# Mutating a nanobody against a mechanosensitive ion channel

The target is a mechanosensitive ion channel from Pikeienuella piscinae, possibly just one domain of it.

Target sequence: MPFSSMGTVQNHSRDWVKIKFTFHVPVETDVEKVRKLVKRVGVELLEDPELEGKFIEPMKSQGAVAIKGQSFEIGVKYMCKPGQQFTIRRKAYAALQQAFRNNGIELHRPSITLDSGDPLGVAPG

Starting nanobody, numbered sequentially like the target: QVQLVESGGGLVQAGGSLRLSCAASRRTSSISAMAWFRQAPGKEREFVAKINFIIGYTTYGDSVKGRFTISRDKGKNTVYLQMDSLKPEDTAVYYCAARTIYSDGSGNEGFDYWGQGTQVTVSS

All structures and binding effects described here are computed predictions, not measurements.

1. With leucine in place of Ser29, aspartate in place of Ser32 and tryptophan in place of Ser106, the binder ranks worse than the starting sequence. No reliable pose emerges. Ser29 hydrogen-bonds to the backbone of target Asn102 and Ser32 to target Glu44, while Ser106 has no lasting contact. Leucine lacks the hydroxyl, and aspartate may repel Glu44.

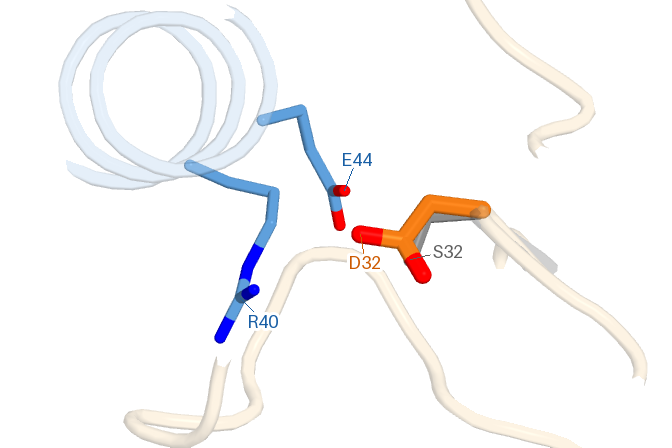
Aspartate in place of Ser32, overlaid on the earlier pose near Arg40 and Glu44, with the old side chain gray, the new one orange and target residues blue. Only one of the repeated predictions is pictured each time, with dashes for its possible hydrogen bonds; the discussion ignores those that don't recur across predictions.

2. Arginine in place of Ile54 and glutamine in place of Thr100 are predicted to impair binding greatly. In the parent sequence, the best design so far, Ile54 rests against target Val41 and Glu44, and Thr100 only grazes target Arg40. The mutant's placement is uncertain, but a long, charged side chain may fit poorly beside valine.

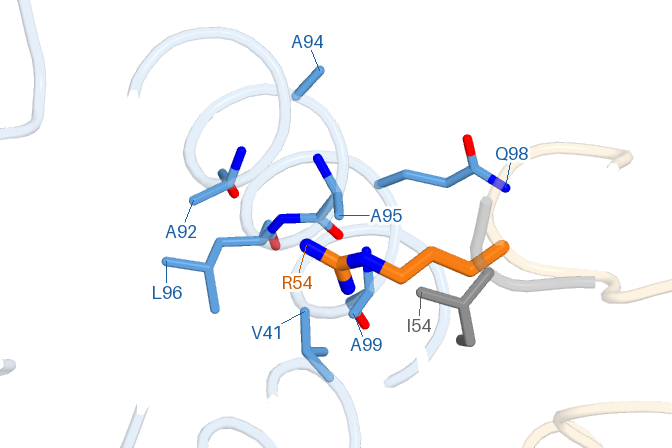
Arginine in place of Ile54, overlaid on the earlier pose near target Val41, Ala95 and Ala99.

3. Leucine in place of both Phe53 and Tyr57 leaves the ranking about level, and the parent sequence stays. Residue 53 hydrogen-bonds to target Gln98 through its backbone, which leucine preserves. Leu57 keeps tyrosine's contact with target Pro49 and adds Glu47. Neither ring seems essential here.

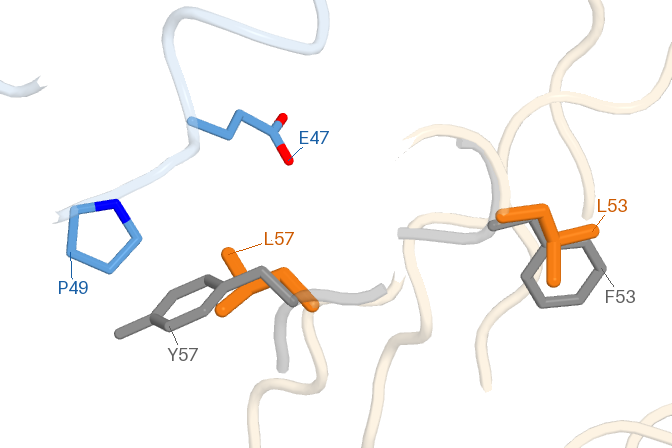
Leucine in place of Phe53 and Tyr57, with target Glu47 and Pro49.

4. For tyrosine in place of Ile54 and serine in place of Thr100, the predicted effect is negative. No dependable pose is found. The ring may be too bulky for isoleucine's spot against target Val41, although serine could also contribute.

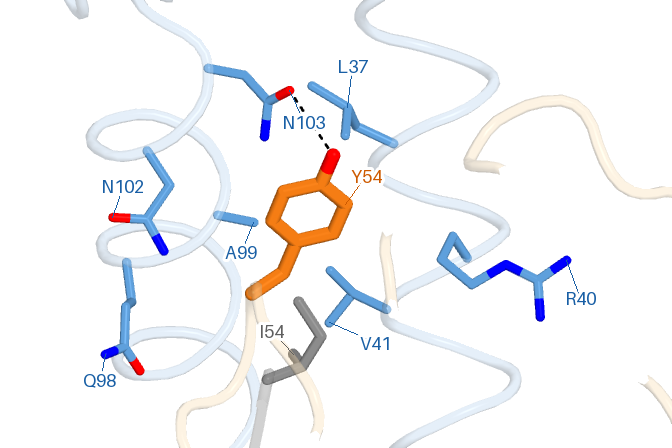
Tyrosine in place of Ile54, with target Leu37, Arg40 and Val41.

5. Glutamine in place of Ile54 and glutamate in place of Thr100 make the modelled interaction much weaker. The pose is again unresolved. A polar amide probably replaces isoleucine's hydrophobic packing poorly, but every mutation at 54 so far comes with one at 100.

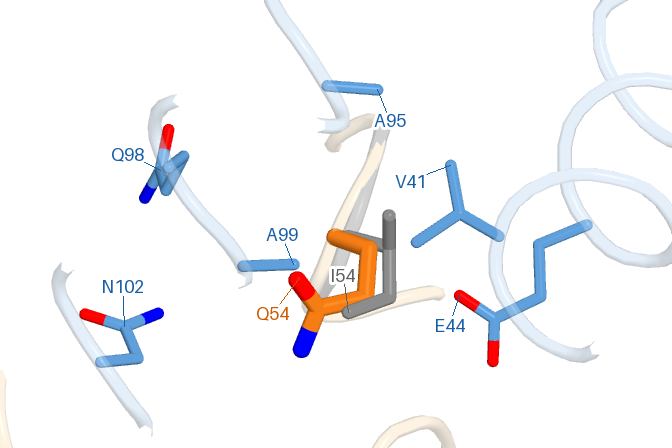
Glutamine in place of Ile54, with target Val41, Glu44 and Ala95.

6. The mutant with asparagine in place of Gly56 and tyrosine in place of Arg99 ranks far better and becomes the parent sequence. Asn56 hydrogen-bonds to target Gln98, where glycine had no stable contact. Arg99 formed salt bridges with target Glu44 and Glu47 but lay near the like-charged Arg40. Neutral Tyr99 lies against Arg40 and Glu44 and hydrogen-bonds to the latter, while binder Ser32 loses its bond to Glu44. Either mutation could account for the gain.

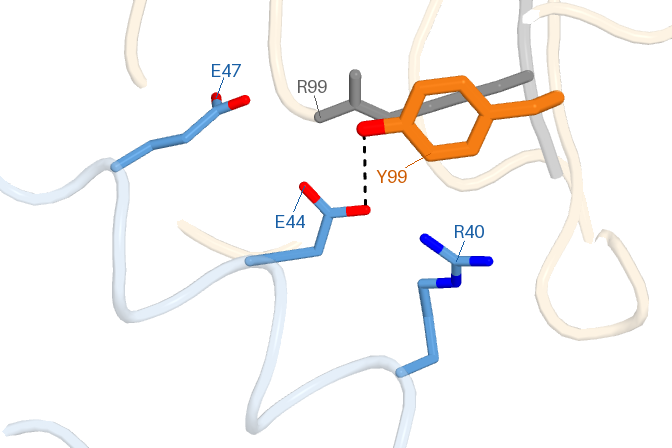
Tyrosine in place of Arg99, with target Arg40, Glu44 and Glu47.

7. Arginine in place of Tyr99, with leucine in place of Ile101, has a strongly negative predicted effect. Arg99 regains its salt bridges and its closeness to target Arg40, and binder Ser32 bonds to target Glu44 again. Leu101 touches target Leu37 and Arg40 just as isoleucine does. Charge repulsion or leucine's different branching could be responsible.

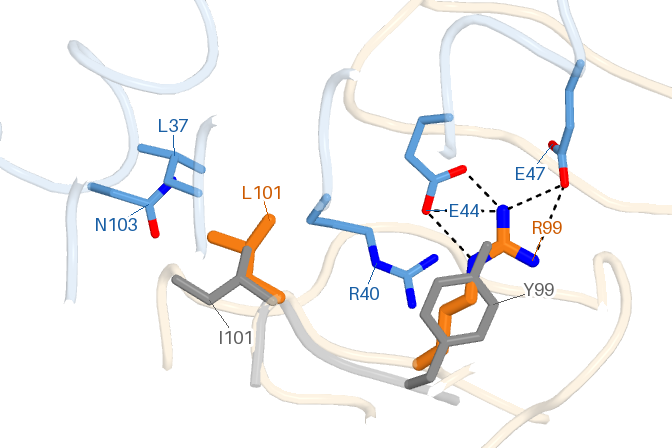
Arginine in place of Tyr99 and leucine in place of Ile101, with target Leu37, Arg40, Glu44 and Glu47.

8. The modelled interaction gets weaker with alanine in place of Ser32 and phenylalanine in place of Tyr57. Each mutation removes a hydroxyl, yet residue 32 still meets target Arg40 and residue 57 still meets target Pro49. The contacts do not explain the loss.

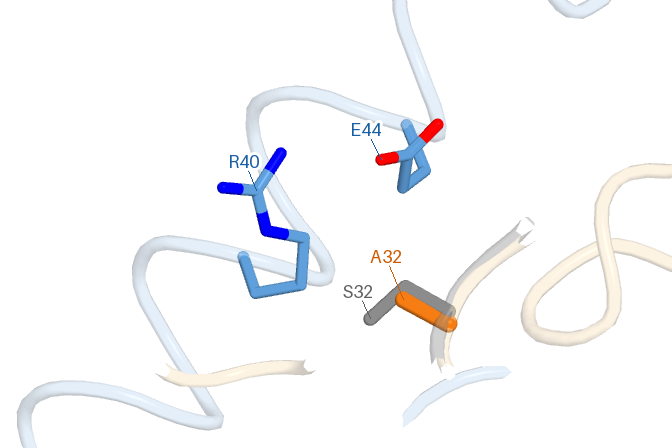
Alanine in place of Ser32, with target Arg40 and Glu44.

9. Isoleucine in place of Ser30, arginine in place of Tyr57 and leucine in place of Ile101 together rank far worse. The original residues brush target Asn103, rest on Pro49, and cover Leu37 and Arg40, respectively. The mutant has no trustworthy pose. Leu101, shared with mutant 7, is one suspect.

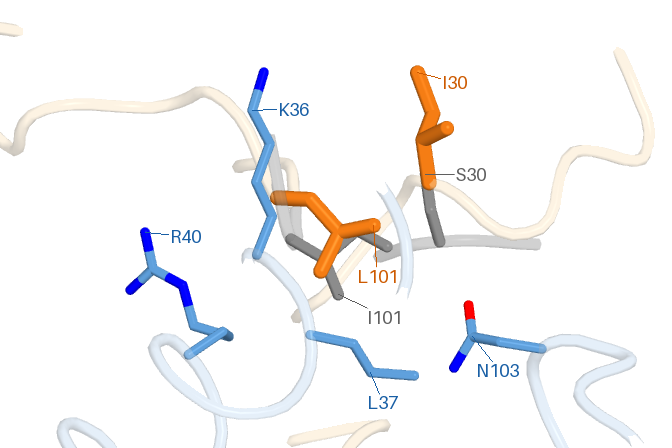
Isoleucine in place of Ser30 and leucine in place of Ile101, with target Leu37, Arg40 and Asn103.

10. Leucine in place of Ile54 and isoleucine in place of Tyr102 are predicted to impair binding sharply. Leu54 keeps target Val41 but trades Glu44 for Arg40 and Ala99, and binder Ile101 loses its contact with Arg40. Ile102 lies against target Lys36, as tyrosine does. The rearrangement suggests that shape matters at 54 as well as hydrophobicity.

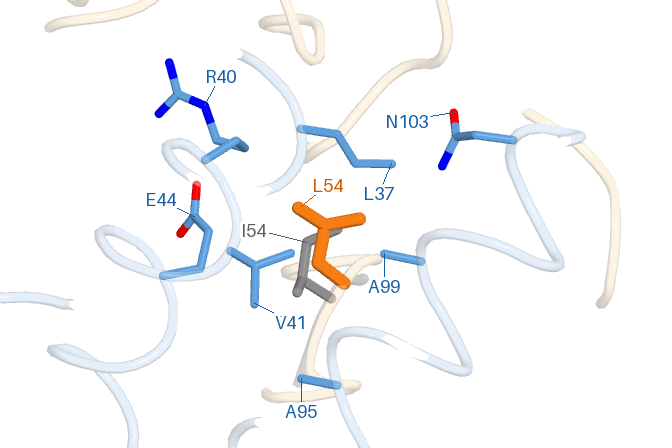
Leucine in place of Ile54, with target Arg40, Val41, Glu44 and Ala99.

11. With leucine in place of Tyr99 and arginine in place of Ile101, the predicted effect is strongly negative. The binder cannot be placed with confidence. Leucine cannot supply tyrosine's hydrogen bond to target Glu44, and arginine would bring positive charge to a site beside target Leu37 and Arg40.

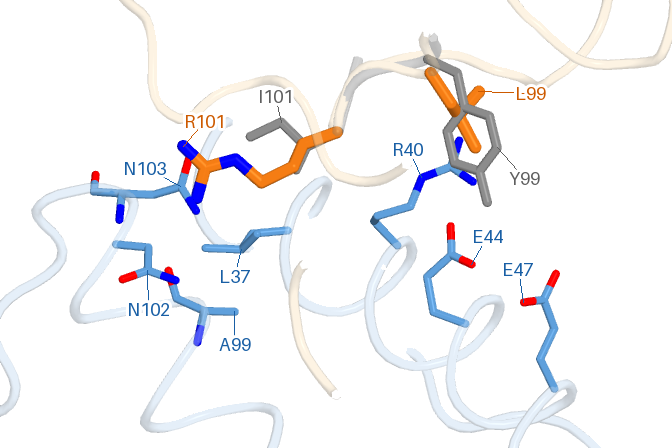
Leucine in place of Tyr99 and arginine in place of Ile101, overlaid on the earlier pose near target Leu37, Arg40 and Glu44.

12. A mutant carrying glutamate in place of Tyr99 and alanine in place of Thr100 ranks far worse. Its pose is uncertain. Thr100 makes little contact, so the likelier cause is an acid facing target Glu44 and Glu47.

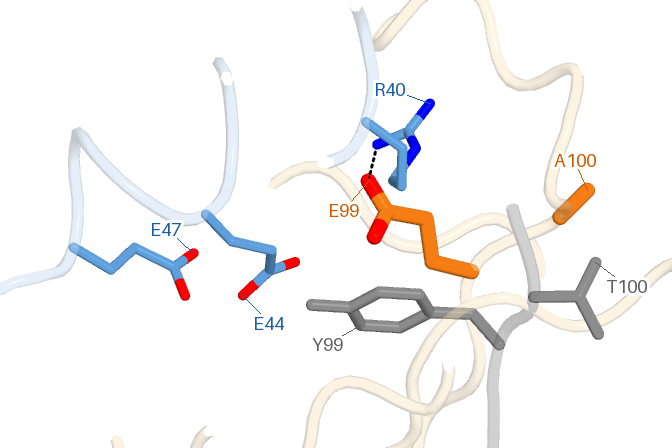
Glutamate in place of Tyr99 and alanine in place of Thr100, with target Arg40, Glu44 and Glu47.

13. Methionine in place of Tyr57 and phenylalanine in place of Tyr99 weaken the modelled interaction greatly. No convincing pose remains. Phenylalanine keeps the ring but lacks the hydroxyl that can bond to target Glu44. That may matter, though the change beside target Pro49 is not tested separately.

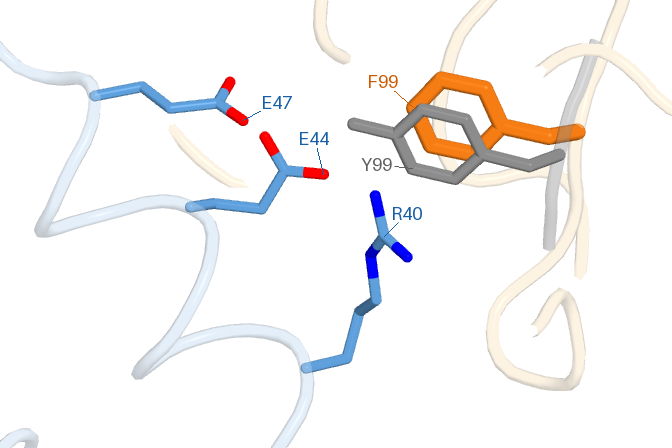
Phenylalanine in place of Tyr99, with target Arg40, Glu44 and Glu47.

14. Histidine in place of Phe53, with aspartate in place of Tyr102, is predicted to impair binding severely. His53 preserves the backbone bond to target Gln98, and Asp102 replaces packing against target Lys36 with a salt bridge. These reasonable-looking contacts leave the drop unexplained.

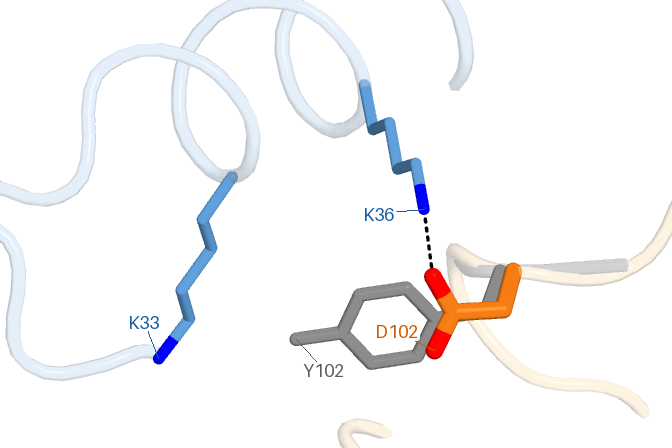
Aspartate in place of Tyr102, with target Lys33 and Lys36.

15. Given tyrosine in place of Ser30 and histidine in place of Tyr99, the binder ranks far worse. There is no reliable pose to inspect. Histidine may be too short to reach target Glu44, or Tyr30 may crowd target Asn103.

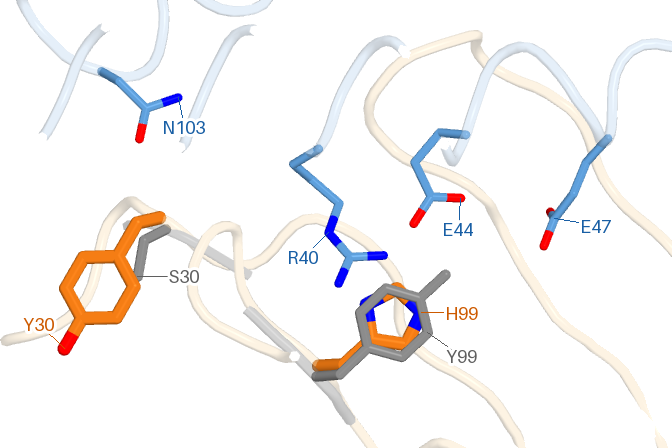
Tyrosine in place of Ser30 and histidine in place of Tyr99, with target Arg40, Glu44 and Asn103.

16. Glutamate in place of Tyr102 and leucine in place of Asn108 are predicted to improve binding, and both enter the parent sequence. Glu102 forms a salt bridge with target Lys36, and the backbone of binder Gly105 gains a hydrogen bond to target Arg40. Residue 108 has no lasting target contact before or after. Glutamate's extra length may suit the site better than aspartate in mutant 14, but the accompanying mutations differ.

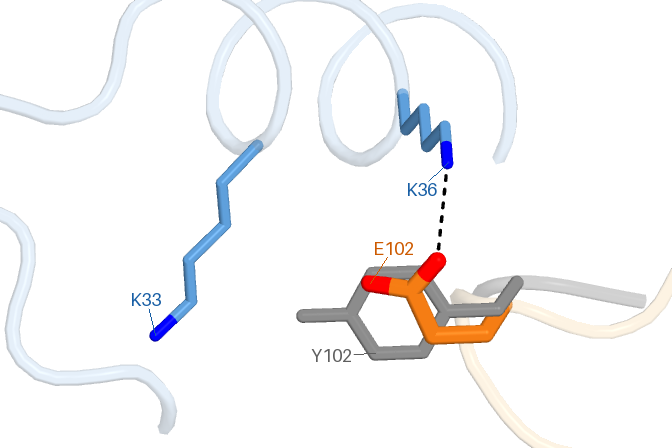
Glutamate in place of Tyr102, with target Lys33 and Lys36.

17. With isoleucine in place of Ser30, arginine in place of Tyr57 and arginine in place of Tyr99, the modelled interaction gets stronger. All three are carried forward. Ile30 spreads across target Lys33, Leu37 and Asn103, where serine only brushed Asn103. Arg57 keeps the contact with target Pro49, and Arg99 bridges to target Glu44 and Glu47 despite nearby Arg40. Binder Ser32 and Asn52 gain hydrogen bonds to Glu44's side chain and backbone, respectively, while Gly105 loses its bond. These mutations also appear in mutants 7 or 9, which points to Leu101 as the problem there, although the parent sequence has since changed.

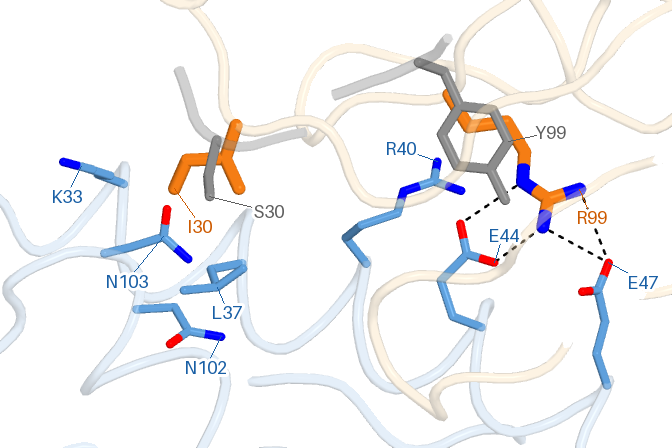
Isoleucine in place of Ser30 and arginine in place of Tyr99, with target Lys33, Leu37, Glu44 and Glu47.

18. For tyrosine in place of Ser32 and glycine in place of Asn56, the predicted effect is strongly negative. The pose becomes uncertain. Ser32 fits against target Arg40 and bonds to Glu44, where a ring may lack room. Glycine also removes the side chain that bonds to target Gln98.

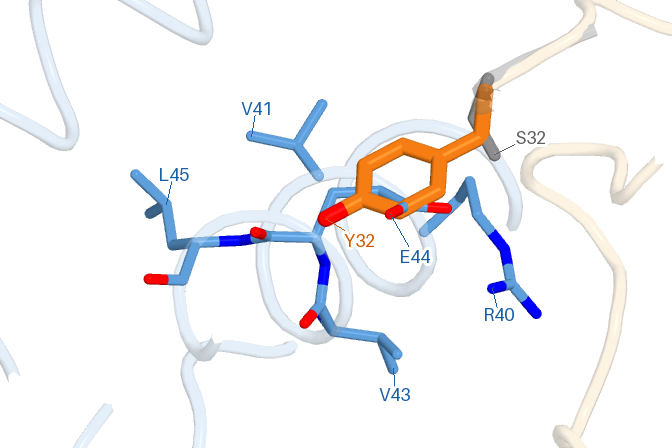
Tyrosine in place of Ser32, overlaid on the earlier pose near target Arg40 and Glu44.

Mutant 17 is the best overall and ranks far better than the start. Its confidently predicted interface comes with five changes: Ile30, Asn56, Arg57, Glu102 and Leu108.

Final sequence: QVQLVESGGGLVQAGGSLRLSCAASRRTSIISAMAWFRQAPGKEREFVAKINFIINRTTYGDSVKGRFTISRDKGKNTVYLQMDSLKPEDTAVYYCAARTIESDGSGLEGFDYWGQGTQVTVSS

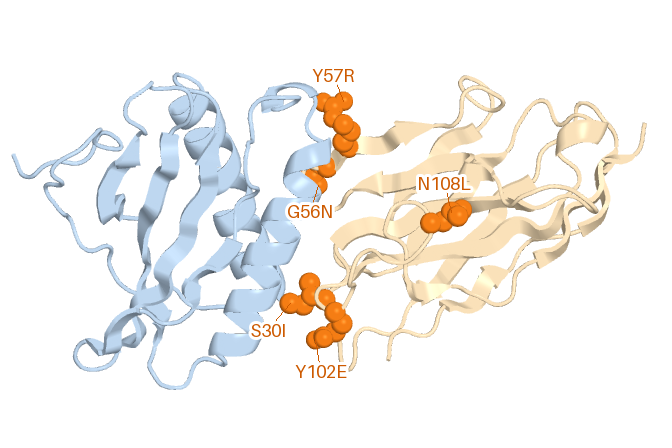
The final complex, with the target pale blue, the binder pale orange and side chains that differ from the start as orange spheres.

The predictions favor a binder that meets the target's helical Glu44 and Glu47 with hydrogen-bond donors and positive charges: Ser32, Lys50, Asn52 and Arg99, with tyrosine an alternative at 99. They favor isoleucine at binder positions 30 and 101 against target Leu37, at 54 against Val41, and at 55 against Leu45. Binder Asn56 supplies a partner for target Gln98, Glu102 pairs with target Lys36, and the backbone at 100 and 103 bonds to target Arg40. Binder position 57, beside target Pro49, appears more tolerant.

The predictions argue against replacing Ile54 or Ile101, even with leucine, against bulk or acid at 32, and against a residue at 99 unable to bond to target Glu44. Because every mutant combines mutations, these preferences remain inferences.